# Design review: a nanobody against MhqR

The target is the HTH-type transcriptional regulator MhqR from Planctomyces sp. SH-PL14.

Target sequence: MDAHCEKIGTSPARARLMSLLHCGGSQRMTCIAEALGVSPRNVTALVDGLETDGFAEREPHPVDRRATMVRLTPAGLKWAKQNLCPLFEQYSAAFTKLPKADRVELARLLSAVRETLQAHASCGGDKG

Starting nanobody, numbered sequentially along its chain: EVQLVESGGGLVQAGGSLRLSCVASGIDVEYHSLAWYRQPPGNERDWVATIHKKTLVYADSVKGRFTVSRDNAKNTLYLQMNSLEPEDTATYYCWDHKNKIWGQGTLVTVSS

In silico complex, binder last:
Amino acid sequence: MDAHCEKIGTSPARARLMSLLHCGGSQRMTCIAEALGVSPRNVTALVDGLETDGFAEREPHPVDRRATMVRLTPAGLKWAKQNLCPLFEQYSAAFTKLPKADRVELARLLSAVRETLQAHASCGGDKG
Amino acid sequence: EVQLVESGGGLVQAGGSLRLSCVASGIDVEYHSLAWYRQPPGNERDWVATIHKKTLVYADSVKGRFTVSRDNAKNTLYLQMNSLEPEDTATYYCWDHKNKIWGQGTLVTVSS
């Protein structure tokens, strides 16, 4: 991870944020902090950097006007696809070495855990 | 006070080349994320390419044919367009992401 990030001119934290936004779409600032396990100040710095580079932008939450959402721009989406997706394919290849039944069960369990965590997070109820 | 002015558009035959310019004032092109967008007739603006520092990102439809560059001394962003196709016909816009400012655009028409 760190060597790949250095080769493409980014940091692991920045790469994790871009991956989160690439896979999850627009996210609240507070949800980003929770997902990455970092302070709100650290999230602000990462988002500022992405915004300066033209890879992300802030936008108001559609319902809660005091909340700020972050999304990738077209350039950010393209960069993430080009530079981060090959890494995910390497992990996918390792994952496919599991028997198919185990892969299906693992995916089910991970989805259930994710849904439980989202239901308890400040972000879990905002999608309705 | 921030202003972007595009130029260099015109009529060109399919297979031809053009170089567009975007002259900036009120910002320093070296330190801003700048992009080219295009708006085909009757359609929405489409992202073409972005440059920030050493990072260049292109839309799939133009990769290999278009090249973005800048001249910091002239405070100018360029779009070199080669192997032009009729589908490249559009008004081309320069965009400064930080200030959310568009230029007025320059029309490129590619005839078959």
């Amino acid at each position: 991870m760190d060597a790949h990030c250095e080769k493409i001119g980014t940091s692991p934290a920045r790469a994790r944020l871009m991956s989160l936004l690439h896979c999850g779409g627009s996210q609240r600032m507070t949800c980003i902090a929770e997902a990455l396990g970092v302070s709100p100040r650290n999230v602000t710095a990462l988002v500022d950097g992405l915004e300066t580079d033209g890879f992300a932008e802030r936008e108001p939450h559609p319902v809660d006007r005091r909340a700020t959402m972050v999304r990738l721009t077209p350039a950010g989406l393209k960069w993430a696809k080009q530079n981060l997706c090959p890494l995910f394919e390497q992990y996918s290849a390792a994952f496919t070495k599991l028997p198919k039944a185990d892969r299906v069960e693992l995916a089910r369990l991970l989805s259930a855990v994710r849904e439980t965590l989202q239901a308890h997070a400040s972000c879990g109820g905002d999608k309705g | 006070e921030v202003q972007l002015v595009e130029s260099g558009g015109g009529l060109v035959q399919a297979g031809g080349s053009l170089r567009l310019s975007c002259v900036a004032s009120g910002i320093d092109v070296e330190y801003h994320s700048l992009a080219w967008y295009r708006q085909p007739p009757g359609n929405e603006r489409d992202w073409v390419a972005t440059i920030h520092k050493k990072t260049l990102v292109y839309a799939d439809s133009v990769k290999g044919r278009f090249t973005v560059s800048r001249d910091n001394a002239k405070n100018t962003l360029y779009l070199q367009m080669n192997s032009l196709e009729p589908e490249d016909t559009a008004t081309y816009y320069c965009w400064d992401h930080k200030n959310k400012i568009w230029g007025q655009g320059t029309l490129v028409t590619v005839s078959s």

All structures and binding changes here are computed predictions, unconfirmed by measurement.

## The CDRs along the target's Asp53 and Lys78

The first mutant combines S33F, H52G and K100S. The binder's Ser33 hydrogen-bonds to the backbone of target Asp53, His52 bonds to that aspartate and touches target Thr52, and Lys100 pairs with target Glu57. The combination is flagged as probably far looser than the incumbent, the starting design. No reliable pose emerges, so added bulk and lost polar contacts are both possible causes.

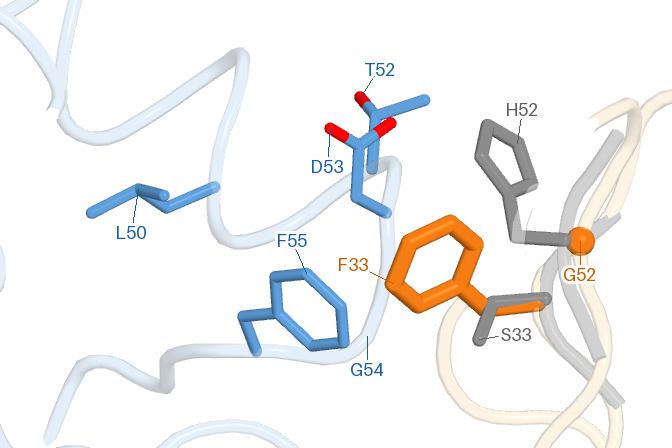
S33F and H52G overlaid on the incumbent's pose near target Thr52, Asp53 and Phe55, with old side chains gray, new ones orange and target residues blue. Only one of the repeated predictions is pictured each time, with dashes for its possible hydrogen bonds; some don't hold up in repeat predictions, and the text doesn't count them.

Y58L replaces a CDR2 tyrosine that only grazes target Lys78. With it introduced, predicted affinity holds steady, and the incumbent stays. Leucine is just as peripheral, suggesting that the ring contributes little.

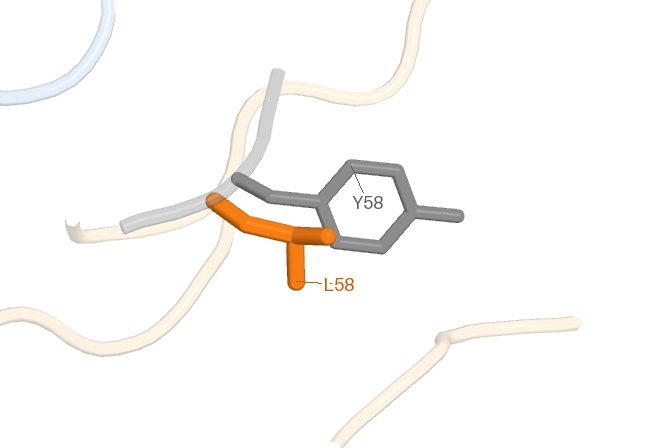
Y58L, with no target residue close enough to draw.

V57T and Y58F alter that tyrosine and its neighbor Val57, which rests against target Phe55, Lys78 and Trp79. The pair is predicted to impair binding severely. The mutant cannot be placed with confidence; a hydroxyl may suit the aromatic patch poorly, though neither edit is isolated.

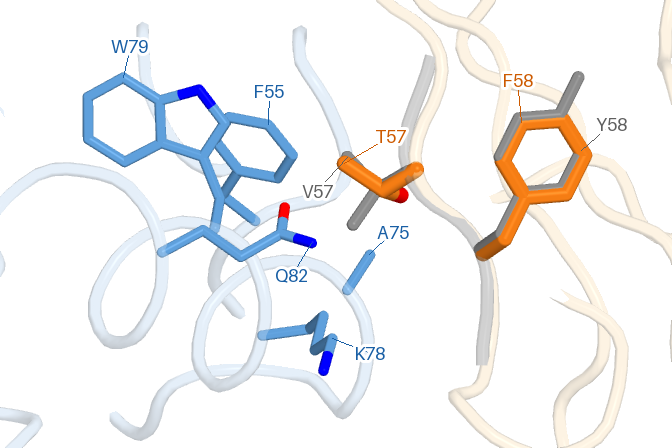
V57T and Y58F overlaid on the incumbent's pose near target Phe55, Lys78 and Trp79.

T50V and V57A change the same valine and the CDR2 threonine touching target Ala75. The prediction flags this mutant as much looser than the incumbent. Its pose is uncertain, but alanine may leave the aromatic patch underfilled, and losing the threonine hydroxyl could also matter.

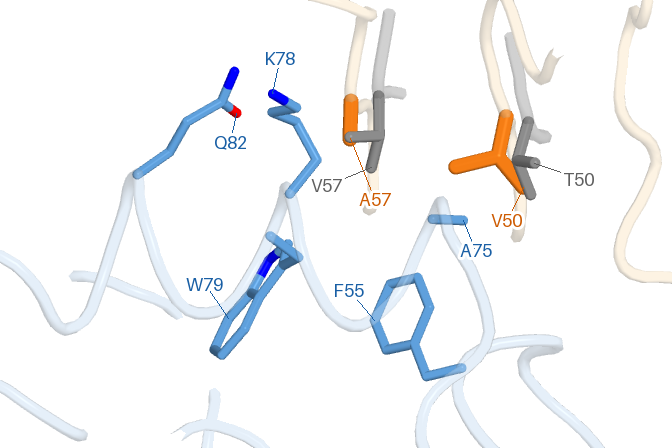
V57A and T50V beside target Phe55, Ala75 and Trp79.

S33G removes the CDR1 side chain that lies against target Asp53 and bonds to its backbone. With this edit alone, computed affinity falls sharply. No dependable complex results, perhaps because glycine both gives up packing and makes the loop more flexible.

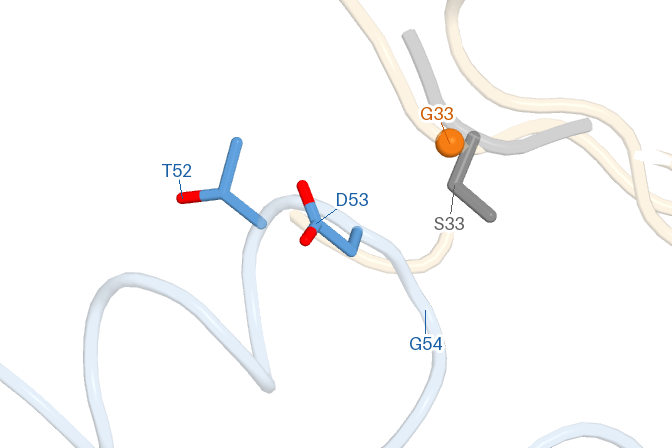
S33G beside target Thr52, Asp53 and Gly54.

## The target's Gly54 loop and aromatic patch

H97K replaces a CDR3 histidine that sits on target Gly54 and hydrogen-bonds to the backbone of target Ala56. The edit is expected to weaken binding greatly. There is no trustworthy pose, but a long, charged side chain may fit this stretch of backbone poorly.

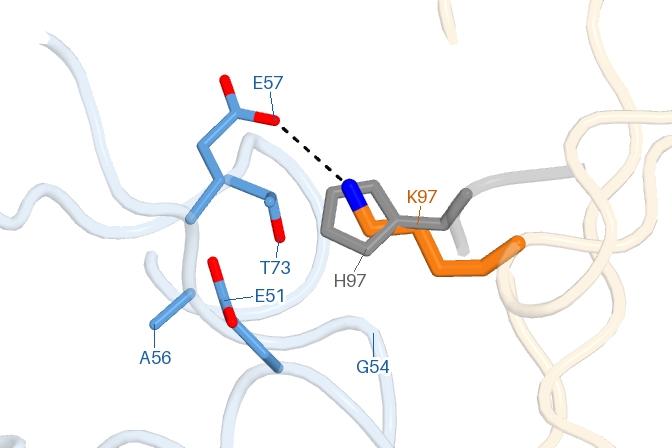
H97K near target Glu51, Gly54, Ala56 and Glu57.

V57L and H97N change that histidine together with the valine on target Phe55, Lys78 and Trp79. The pair is flagged as probably tighter in the model and becomes the incumbent. Leu57 keeps the valine's partners and adds target Ala75, while Asn97 lies against target Asp53 and Gly54 without the backbone bond.

Elsewhere, binder His52 reaches target Phe55 and binder Lys98 reaches target Thr52. Binder Thr50 eases off target Ala75, and binder Lys63 nears the like-charged target Lys78. Leucine plausibly fills the patch better, but the credit cannot be divided between the edits.

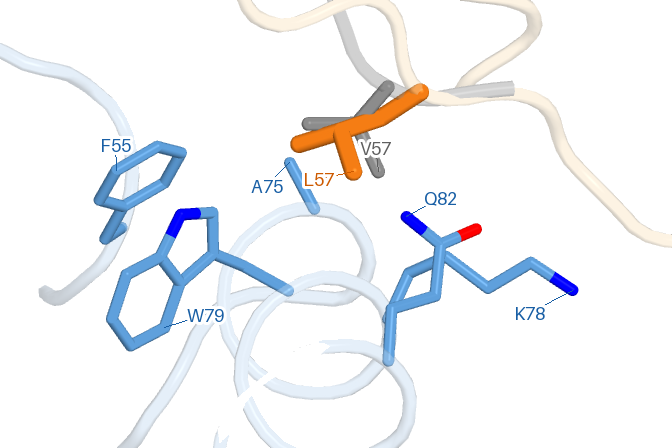
V57L among target Phe55, Ala75, Lys78 and Trp79.

The next mutant carries T50I, H52D and K98A. In the incumbent, Thr50 skims target Ala75, His52 bonds to target Asp53 and touches target Phe55, and Lys98 leans on target Thr52. With these edits introduced, predicted affinity drops steeply. No convincing pose is found; repulsion between the new aspartate and target Asp53 is one candidate explanation.

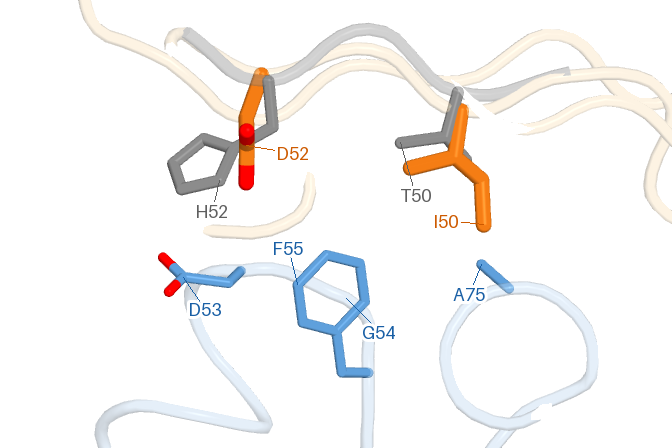
H52D and T50I overlaid on the incumbent's pose near target Asp53, Phe55 and Ala75.

S33P and N97D replace the serine bonded to target Asp53's backbone and the asparagine against target Asp53 and Gly54. Together they are predicted to impair binding badly. The geometry is unresolved, but proline could distort CDR1, and aspartate would bring negative charge to an already acidic surface.

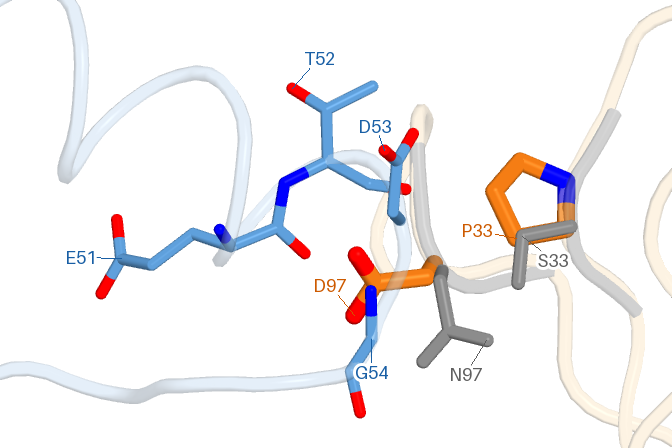
N97D and S33P overlaid on the incumbent's pose near target Glu51, Asp53 and Gly54.

L57Y puts a ring where leucine contacts target Phe55, Ala75, Lys78 and Trp79. The model flags it as probably far looser than the incumbent. The pose shifts: Tyr57 hydrogen-bonds to target Arg14 and Asp53 and keeps its aromatic partners, but leaves Ala75 and Lys78. Binder His52 loses its packing, and binder Trp47 trades target Pro74 for Phe55. Tyrosine seems too large for the original seat, and even a new salt bridge from binder Asp46 to target Lys78 apparently cannot compensate.

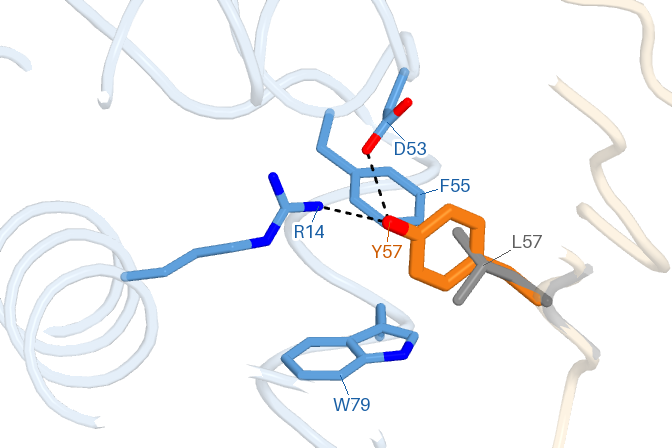
L57Y with the earlier binder overlaid on the new pose, near target Arg14, Asp53, Phe55 and Trp79.

T50G, T55N and Y58F change CDR2 residues that merely brush target Ala75, Trp79 and Lys78, respectively. With all three introduced, modelled affinity falls a long way. No pose is reliable, and such faint original contacts do not explain the loss.

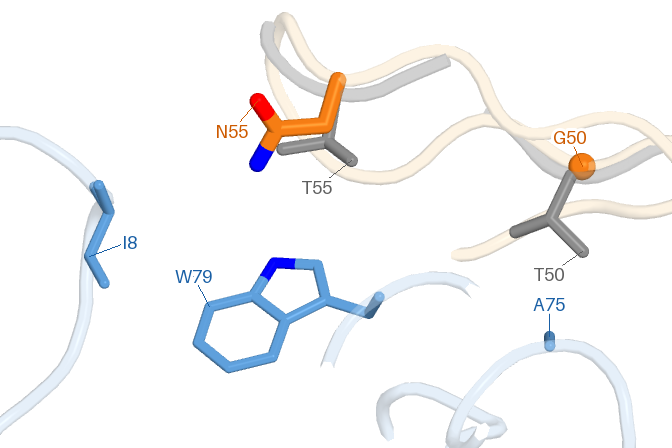
T55N and T50G overlaid on the incumbent's pose near target Ile8, Ala75 and Trp79.

N97Y enlarges the CDR3 residue lying against target Asp53 and Gly54. It is predicted to improve binding and is carried forward. Tyr97 rests on Gly54 alone. Binder Thr50 regains target Ala75, binder Lys63 moves away from target Lys78, and binder His52 loses its hydrogen bond to target Asp53. Glycine leaves backbone exposed, which a flat ring may cover well; reduced repulsion between the lysines could also help.

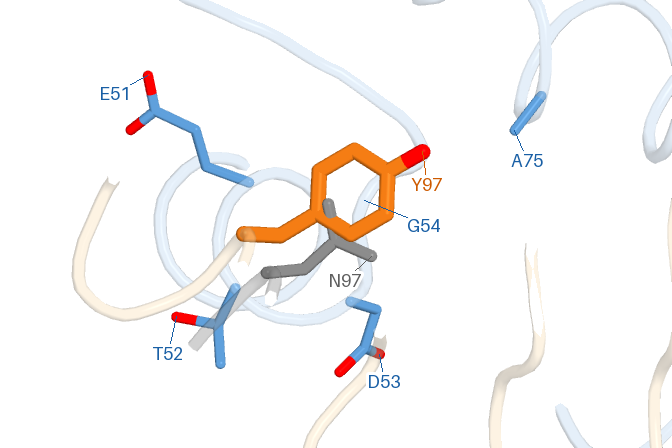
N97Y near target Thr52, Asp53 and Gly54.

## The surface from target Asp53 to Ala75 and Lys78

T50Y replaces the small CDR2 residue touching target Ala75. It is flagged as probably indistinguishable from the incumbent in predicted binding and is not kept. Tyr50 bonds to the backbone of target Asp53 and contacts target Asp53, Phe55 and Ala75, but binder His52 loses its packing against the first two. The gain and loss may cancel.

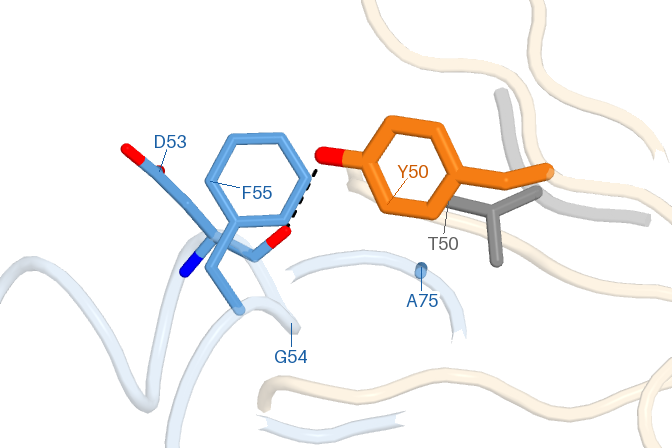
T50Y beside target Asp53, Gly54, Phe55 and Ala75.

H52Y and Y97G change the histidine against target Asp53 and Phe55 and the tyrosine over target Gly54. With both introduced, expected affinity falls sharply. The model settles on no clear pose. Uncovering Gly54 is a plausible cost, as is crowding at binder position 52.

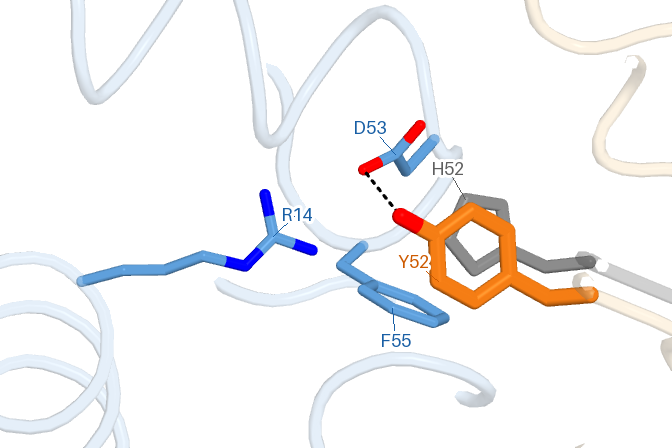
H52Y near target Arg14, Asp53 and Phe55.

S33A, T50Y and Y58D replace the serine bonded to target Asp53's backbone, the threonine on target Ala75 and the tyrosine grazing target Lys78. The set is predicted to improve binding, and this mutant becomes the incumbent. Ala33 still touches Asp53, while Tyr50 now supplies a bond to its backbone and spreads over target Asp53, Gly54, Phe55 and Ala75. Asp58 engages Lys78 through a salt bridge and a backbone hydrogen bond, and binder His52 lets go of Phe55.

Because T50Y alone is neutral, the gain appears to need at least one of its companions. The new charge pair is a likely contributor, although no mutant isolates it.

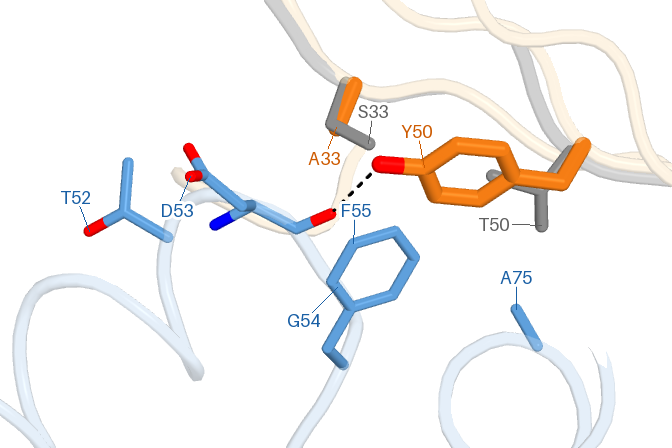
T50Y and S33A near target Asp53, Gly54, Phe55 and Ala75.

Y50R, L57M and Y97L replace the tyrosine bonded to target Asp53, the leucine on the aromatic patch and the ring over target Gly54. The prediction flags them as probably much looser than the incumbent, which stays. No credible pose remains, possibly because shape-matched packing is disturbed in several places at once.

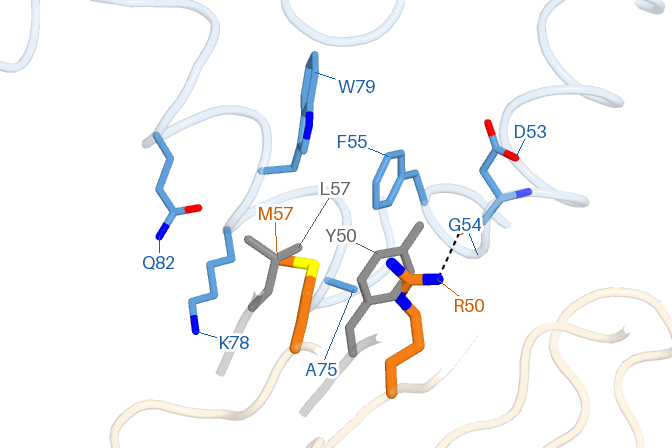
Y50R and L57M near target Asp53, Phe55, Lys78 and Trp79.

## The whole interface

The best design carries S33A, T50Y, V57L, Y58D and H97Y. It has a confidently modelled interface and is predicted to bind far better than the start.

Final sequence: EVQLVESGGGLVQAGGSLRLSCVASGIDVEYHALAWYRQPPGNERDWVAYIHKKTLLDADSVKGRFTVSRDNAKNTLYLQMNSLEPEDTATYYCWDYKNKIWGQGTLVTVSS

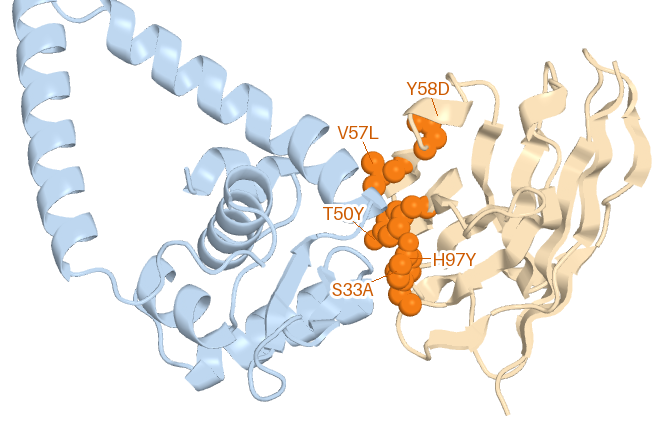
The final complex, with the target pale blue, the binder pale orange and side chains that differ from the start as orange spheres.

The predictions favor a binder that covers the target's Asp53 to Phe55 stretch and the neighboring helix face. A branched hydrophobe at binder position 57, with leucine the best supported, fits among target Phe55, Ala75, Lys78 and Trp79, beside framework Trp47 on target Pro74, Ala75 and Lys78. Aspartates at binder positions 58 and 60 complement that lysine. Along the loop, the favored binder has tyrosine at 97 over Gly54, serine or alanine at 33 and histidine at 52 against Asp53, and lysine at 98 on target Thr52. Binder position 50 accepts threonine or tyrosine, though alanine at 33 is seen only alongside the tyrosine and its backbone bond.

The clearest things to avoid in the binder are glycine at 33, lysine at 97 and tyrosine at 57, each predicted to be very costly alone. Smaller or polar residues at 57, bulk or proline at 33, and acids facing target Asp53 are also suspect, but that evidence comes only from combined edits.